User: The target is acylphosphatase from Marinobacter nauticus: MTINRWHLLVSGKVQGVYYRASTEQKARELGLTGWVRNLPDGRVEIVAEGEPLQLKALHEWCHEGPERAVVDEVAAQELPATQEFTDFRTTH

The starting nanobody, numbered sequentially along its chain, is: QVQLQESGGGLVQPGGSLRLSCAASGLTLSNAVMSWYRQAPGKERELVATTFSGGTEPQYADSVKGRFTISRDNAKNTVSLQMNSLKPEDTAVYYCNLIRFENGERYSYWGQGTQVTVSS

This is the structural model for those sequences.
Amino acid sequence: MTINRWHLLVSGKVQGVYYRASTEQKARELGLTGWVRNLPDGRVEIVAEGEPLQLKALHEWCHEGPERAVVDEVAAQELPATQEFTDFRTTH
Amino acid sequence: QVQLQESGGGLVQPGGSLRLSCAASGLTLSNAVMSWYRQAPGKERELVATTFSGGTEPQYADSVKGRFTISRDNAKNTVSLQMNSLKPEDTAVYYCNLIRFENGERYSYWGQGTQVTVSS
């Protein structure tokens, strides 16, 4: 079984548009663990762990985001999985 | 007690079709992520297809895209894999997997597998 870890950085009009809350809900629907947070530079940062197809679905969703978001770029990087997460939550 | 039981495997000629089914008991499929995996002899188990409980479209491994279709029937507590245009490379034991969150924690369950053999 392959548990992968992806680090995602989302740019655009992505703060103040319910992006974090929507990401938390979507990740749980996809069966992923990890976290999402706002960065001081205006981006949204996501770390997600799960199986490749579940992570692919999150990555695809991130390009759209919630209705009020305007996503300019989703930068993705695969990292070694740690399996440290049991839930998905918004963090600081 | 959660149990997953796969069925529908067998021997089929190249180009043929099979439909696998996975029946779940001990829980409902609502809010579950359901996947099919396969393991060929001498290889590691690989993810083939995933279907989600929400509105997210199913996802497929590149090697089966366009040939396999995953579907779920929450009323019957089953998930199916329609396999068309089968190739010898699809020969494997196919496993059903279920993931769901309960009380904020993720749980994963596995079936016992069903053999699919694609050969003349």
């Amino acid at each position: 079984m392959t548990i992968n870890r992806w680090h995602l950085l989302v740019s655009g009009k992505v703060q103040g548009v319910y992006y974090r809350a929507s990401t938390e809900q979507k990740a749980r629907e996809l069966g992923l663990t990890g976290w999402v947070r706002n960065l001081p530079d205006g981006r949204v940062e996501i770390v997600a762990e799960g199986e490749p197809l579940q992570l692919k679905a999150l990555h695809e969703w991130c390009h759209e985001g919630p209705e009020r978001a305007v996503v300019d770029e989703v930068a993705a990087q695969e990292l070694p999985a740690t399996q440290e997460f049991t839930d998905f939550r918004t963090t600081h | 007690q959660v149990q997953l039981q796969e069925s529908g495997g067998g021997l089929v000629q190249p180009g043929g079709s099979l439909r696998l089914s996975c029946a779940a008991s001990g829980l409902t499929l609502s809010n579950a992520v359901m996947s099919w995996y396969r393991q060929a002899p001498g290889k590691e188990r690989e993810l083939v297809a995933t279907t989600f409980s929400g509105g997210t479209e199913p996802q497929y491994a590149d090697s089966v895209k366009g040939r396999f279709t995953i579907s779920r029937d929450n009323a019957k507590n089953t998930v199916s894999l329609q396999m068309n245009s089968l190739k010898p490379e699809d020969t494997a034991v196919y496993y059903c997997n279920l993931i769901r969150f309960e009380n904020g924690e993720r749980y994963s369950y596995w079936g016992q597998g069903t053999q699919v053999t694609v050969s003349s």

Model: The structures and effects discussed here are computed predictions, plausible but unverified by measurement.

User: Does p.Ile99Phe make the binder stick better to the target?

Model: No, it makes predicted binding far worse. Ile99, in CDR3, only grazes the target's Gly31 and Gln54, and with phenylalanine the binder cannot be placed reliably. The rigid ring may need more room than this spot offers.

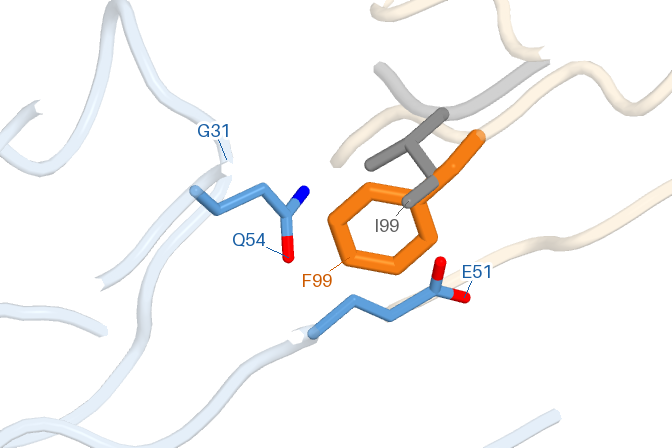
Close-up of p.Ile99Phe, with the old side chain gray, the new one orange, and target Gly31, Glu51 and Gln54 blue. Only one of the repeated predictions is pictured each time, with dashes for its possible hydrogen bonds; the description keeps to bonds found in a majority of the models.

User: Can p.Gly54Asn with p.Gln59Trp be regarded as beneficial?

Model: No, this CDR2 pair is predicted to be highly detrimental. Gly54 brushes target Glu29, while Gln59 lies against target Leu53 and Ala57 and hydrogen-bonds to Glu60. No dependable complex emerges. Replacing that slim amide with a bulky ring could be responsible, but neither substitution is isolated.

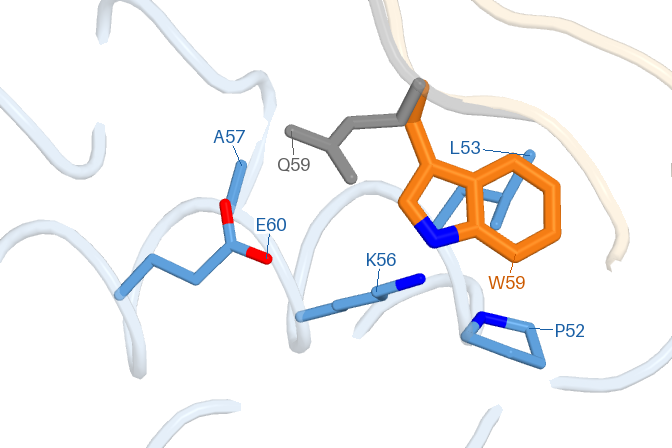
Here p.Gln59Trp is overlaid on the earlier pose, near target Leu53, Ala57 and Glu60.

User: Do p.Gln59Ile and p.Arg106Asn tend to improve or spoil binding?

Model: They are expected to spoil it badly, leaving the binder's position uncertain. Isoleucine cannot reproduce Gln59's hydrogen bond to target Glu60. In CDR3, Arg106 rests on target Thr33 and bonds to the Gly31 backbone, which asparagine may be too short to reach.

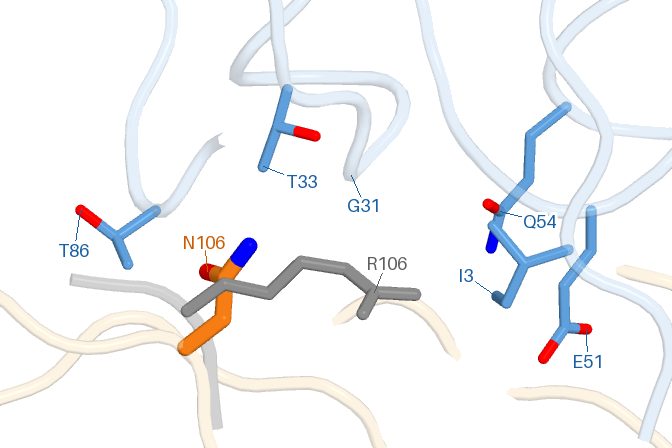
The earlier pose carries an overlay of p.Arg106Asn, beside target Gly31 and Thr33.

User: What do p.Ile99Val and p.Arg106Lys do to affinity?

Model: They reduce predicted affinity, and no clear binding arrangement remains. Both are conservative, but valine shortens the reach toward target Gly31 and Gln54, and lysine keeps arginine's charge without its flat hydrogen-bonding group. Either could matter.

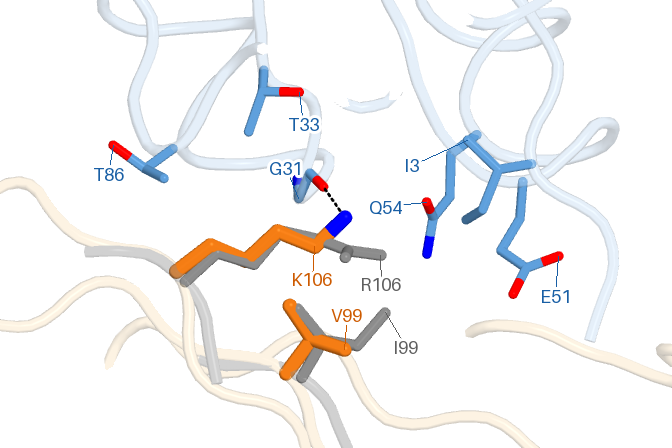
Both p.Arg106Lys and p.Ile99Val appear with target Gly31, Thr33 and Gln54.

User: Is binding preserved, improved or reduced following p.Val33Tyr and p.Thr50Gly?

Model: Greatly reduced, the model predicts. Val33 in CDR1 meets target Leu30, and Thr50 in CDR2 meets target Leu53. The new contacts cannot be trusted, but tyrosine might crowd one leucine while glycine uncovers the other.

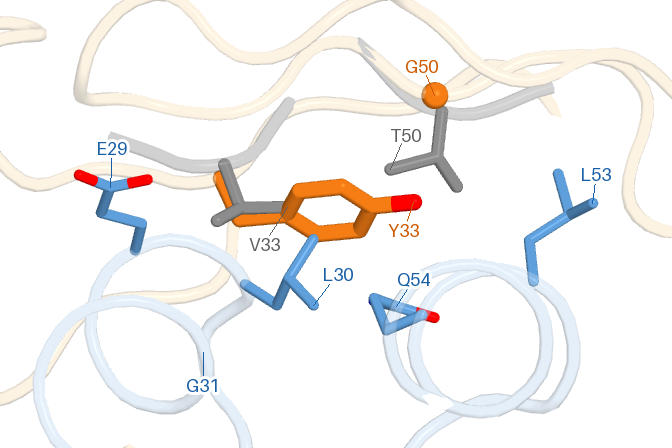
Target Leu30 and Leu53 are shown with p.Val33Tyr and p.Thr50Gly.

User: Does p.Arg106Tyr make the binder stick better?

Model: No, modelled binding is much worse, with no settled placement. This single substitution suggests that a stiff, neutral ring cannot stand in for the long, charged arginine along target Gly31 and Thr33.

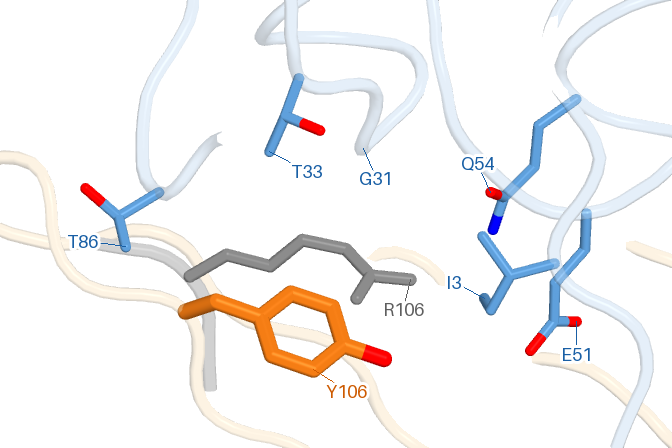
Overlaid on the earlier pose, p.Arg106Tyr is shown with target Gly31 and Thr33.

User: Are p.Thr50Val and p.Phe101Ile beneficial?

Model: No, they are predicted to be roughly inconsequential, so the starting nanobody remains the best design so far. Valine, shaped like threonine, keeps the contact with target Leu53. In CDR3, Phe101 covers target Arg28, Gly31 and Thr33, whereas isoleucine retains only Gly31. Binder Arg106 also loses its hold on target Gly31 and Thr33. New backbone hydrogen bonds, from binder Thr56 to target Glu29 and binder Gly104 to target Thr86, may compensate.

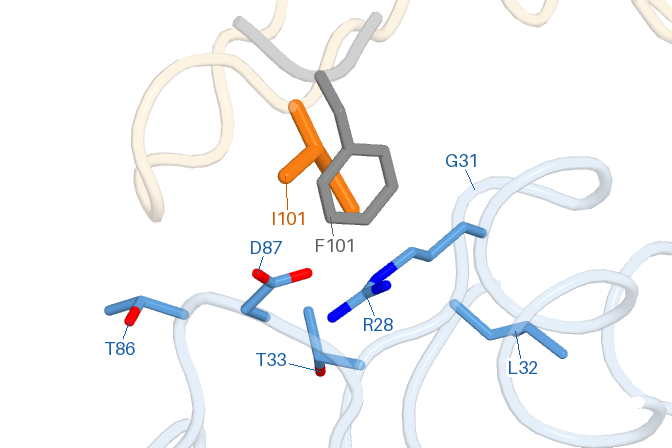
This view shows p.Phe101Ile beside target Arg28, Gly31 and Thr33.

User: Do p.Gly54Asp and p.Gly104Phe improve or spoil binding?

Model: They severely spoil predicted binding, and the complex is unresolved. Aspartate could repel the nearby target Glu29. Gly104 in CDR3 skims target Thr86 and Asp87, where a ring may be hard to accommodate.

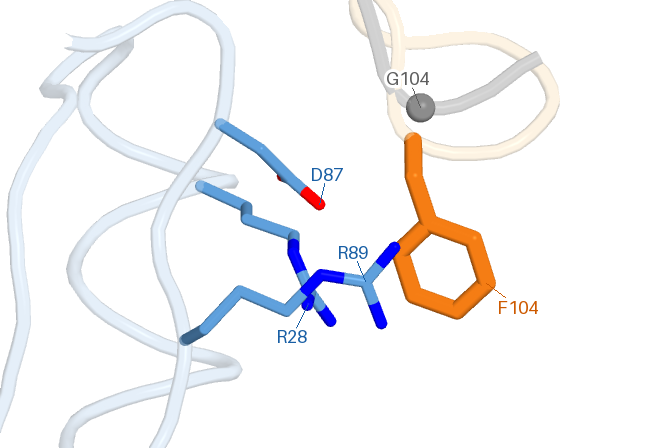
Target Arg28, Asp87 and Arg89 are drawn around p.Gly104Phe.

User: What do p.Glu102Ala and p.Ser108His do to affinity?

Model: They raise predicted affinity, and both carry forward. Neither original CDR3 residue touches the target consistently, nor does Ala102. The larger His108 reaches target Met1, and binder Gln59 gains contact with target Lys56. The added packing may help, although the credit cannot be divided between the substitutions.

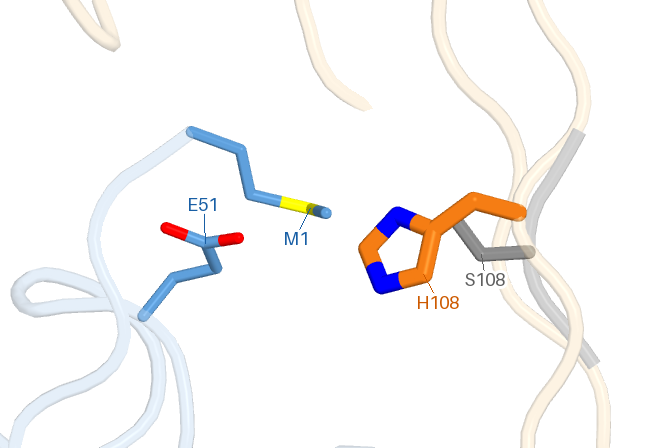
Here p.Ser108His appears with target Met1 and Glu51.

User: Is binding preserved, improved or reduced following p.Gln59His?

Model: Sharply reduced in the prediction, with no reliable docking. Gln59 runs along target Leu53, Lys56 and Ala57 and bonds to Glu60. Histidine can also hydrogen-bond, so glutamine's reach and flexibility probably matter beyond its polarity.

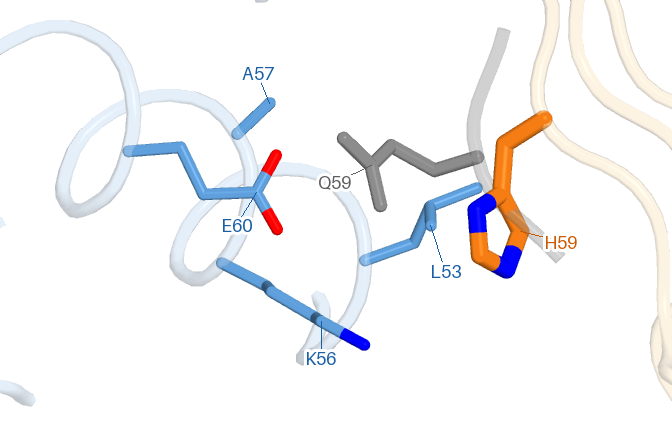
Target Leu53, Lys56, Ala57 and Glu60 accompany p.Gln59His.

User: Does p.Ile99Leu make the binder stick better?

Model: Yes, it improves predicted binding and joins the best design so far. Leucine makes the same faint contacts with target Gly31 and Gln54, while binder Arg106 loses its bond to Gly31. These contacts do not explain the gain.

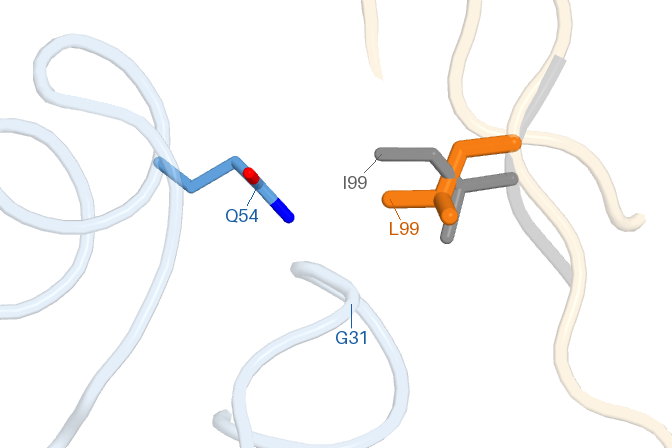
This close-up shows p.Ile99Leu with target Gly31 and Gln54.

User: Can p.Thr50Tyr with p.Phe101Ile be regarded as beneficial?

Model: No, the computed effect is strongly detrimental, and the binding geometry becomes uncertain. Isoleucine removes the ring lying on target Gly31 and Thr33, but is tolerated alongside Val50 in an earlier design. Tyrosine crowding target Leu53 is therefore the likelier cause.

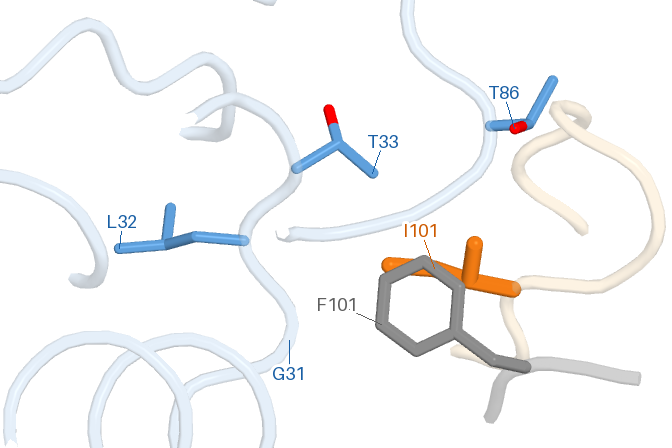
Target Gly31, Thr33 and Thr86 are shown around p.Phe101Ile.

User: Do p.Thr50Asn and p.Gly54Ile improve or spoil binding?

Model: They are expected to spoil it greatly, yielding no convincing complex. Asparagine offers target Leu53 a more polar partner. Gly54 now makes a backbone hydrogen bond with target Glu29, and branched isoleucine might distort that stretch of CDR2.

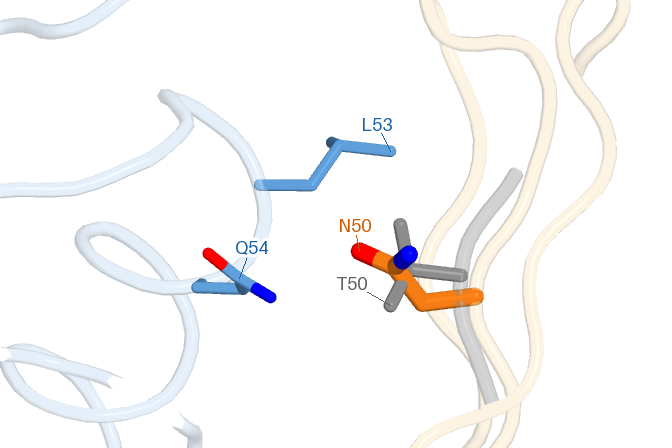
Here p.Thr50Asn is seen with target Leu53 and Gln54.

User: What does p.Val33Thr do to affinity?

Model: It reduces predicted affinity steeply. Valine sits against target Leu30, whereas threonine only brushes Glu29, Leu30 and Gln54. Swapping a methyl for a hydroxyl probably weakens a hydrophobic contact, and binder Arg106 regaining its bond to target Gly31 does not make up for it.

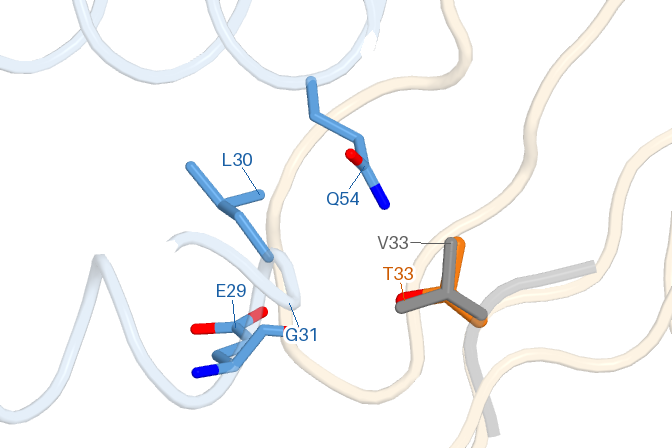
Target Glu29, Leu30 and Gln54 are drawn with p.Val33Thr.

User: Is binding preserved, improved or reduced following p.Phe52Trp and p.Arg106Asp?

Model: Heavily reduced in the model, which finds no trustworthy fit. Phe52 in CDR2 nestles among target Leu30, Gln54 and Ala57, where tryptophan may be too large. Arg106 lightly contacts several target residues, including Glu49, which could repel aspartate.

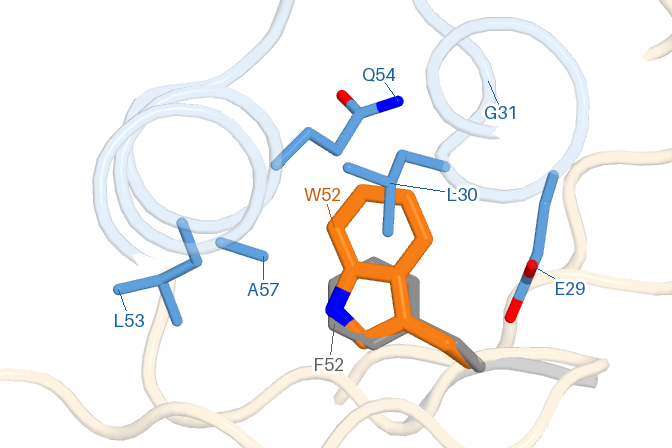
Laid onto the earlier pose, p.Phe52Trp appears with target Leu30, Gln54 and Ala57.

User: Do p.Val33Phe and p.Gly104Asn make the binder stick better?

Model: No, predicted binding is far worse, and the binder's orientation is unclear. Phenylalanine is hydrophobic but may overfill valine's place against target Leu30. Asparagine may restrict CDR3 where glycine passes target Thr86.

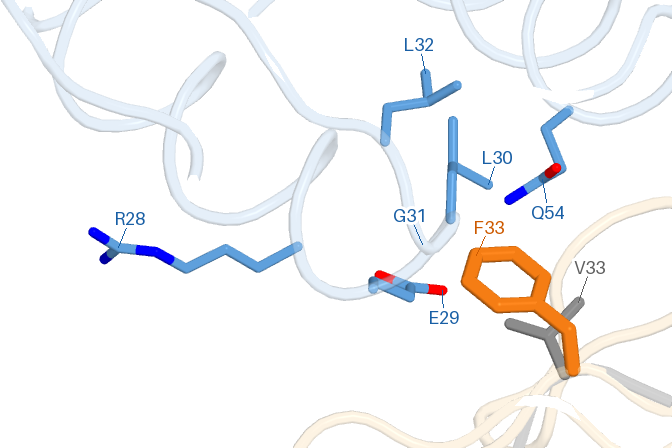
An overlay on the earlier pose shows p.Val33Phe near target Glu29, Leu30 and Gly31.

User: Are p.Gly55Ala and p.Leu99Ile beneficial?

Model: No, they are predicted to be very detrimental. In CDR2, Ala55 keeps glycine's backbone bond to target Glu29, but neighboring Gly54 loses its own. Ile99 grazes target Glu51 and Gln54 instead of Gly31 and Gln54, and binder Arg106 recovers its bond to Gly31. Undoing the favorable leucine probably contributes, and alanine may add strain.

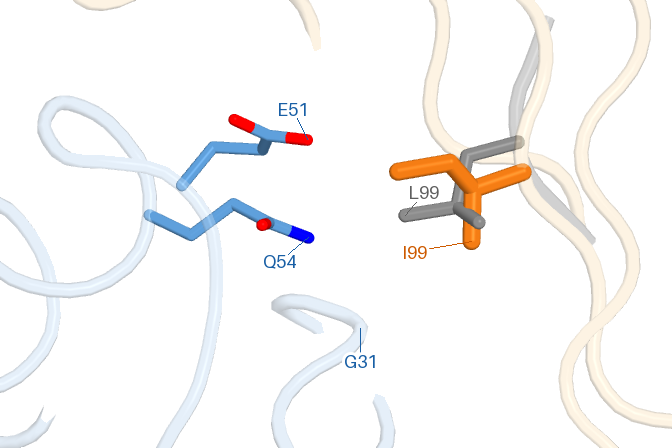
This view shows p.Leu99Ile with target Gly31, Glu51 and Gln54.

User: Do p.Leu29Ile and p.Tyr107Ala improve or spoil binding?

Model: They improve modelled binding, and both are kept. Neither binder position, 29 in CDR1 or 107 in CDR3, has a lasting target contact before or after. An effect on loop shape is possible, but the contacts offer no explanation.

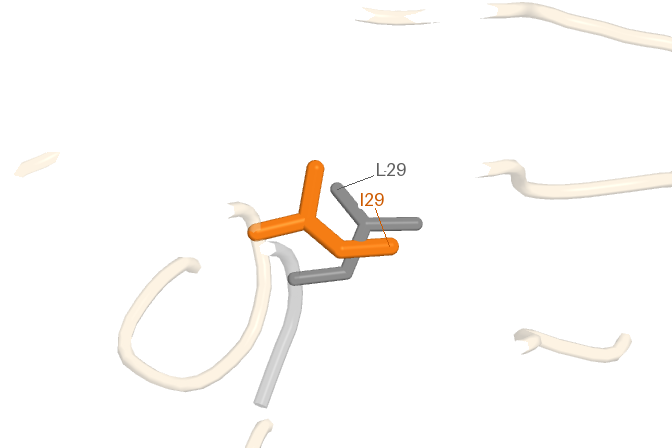
Here p.Leu29Ile is shown, with no target residue close enough to draw.

User: What does p.Gly104Val do to affinity?

Model: It reduces predicted affinity. Valine, like glycine, only skims target Thr86, but binder Val33 loses its packing against target Leu30, and binder Gly54 its bond to target Glu29. A stiffer CDR3 may shift the binder.

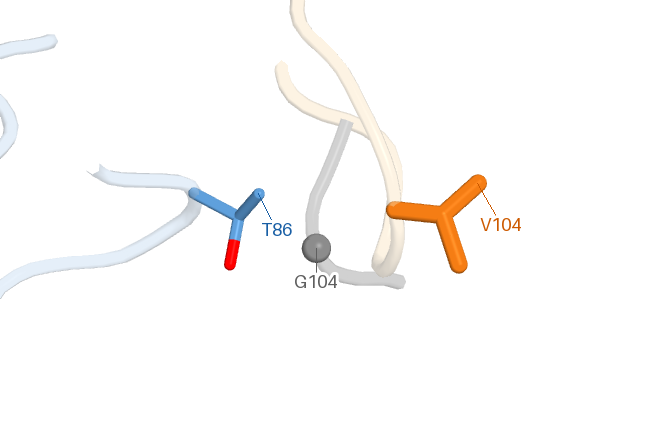
Target Thr86 is drawn beside p.Gly104Val.

User: Which design is best overall?

Model: The one carrying p.Leu29Ile, p.Ile99Leu, p.Glu102Ala, p.Tyr107Ala and p.Ser108His. Its interface is modelled with confidence, and it is predicted to bind far better than the starting nanobody.

Its sequence is: QVQLQESGGGLVQPGGSLRLSCAASGLTISNAVMSWYRQAPGKERELVATTFSGGTEPQYADSVKGRFTISRDNAKNTVSLQMNSLKPEDTAVYYCNLLRFANGERAHYWGQGTQVTVSS

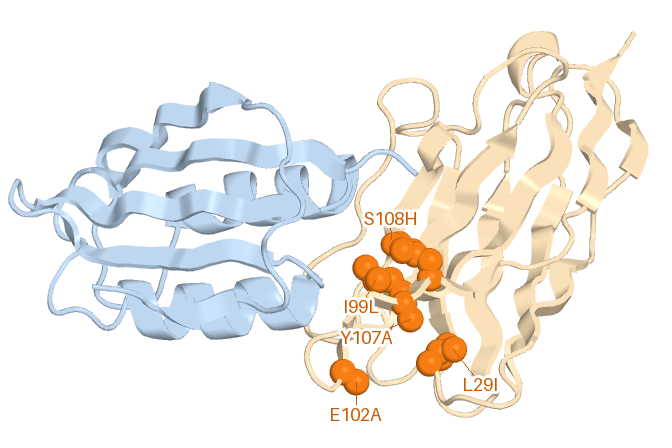
The whole final complex shows the target in pale blue, the binder in pale orange, and side chains differing from the start as orange spheres.

User: What does this target want from a binder?

Model: The predictions favor closely fitted cover for the target's helical Leu30 and Leu53: small, nonpolar Val33, aromatic Phe52, framework Leu47, and threonine or perhaps valine at binder position 50. Hydrogen bonds surround this patch, from binder Gly54, Gly55 and Thr56 to target Glu29, from Thr56 to target Lys26, and from flexible Gln59 to target Glu60.

In CDR3, they favor leucine at 99 and a long arginine at 106, which joins Phe101 against target Thr33, although its bond to target Gly31 does not track the outcomes. Binder His108, Tyr37 and Trp110 gather around target Met1. Binder Ile29, Ala102 and Ala107 are supported only as parts of paired substitutions.

The predictions argue against polarity at binder position 33 and against replacing Gln59, Gly104 or Arg106. They also disfavor a ring at 99 and, on evidence from pairs alone, extra bulk at 33, 50, 52 or the CDR2 glycines.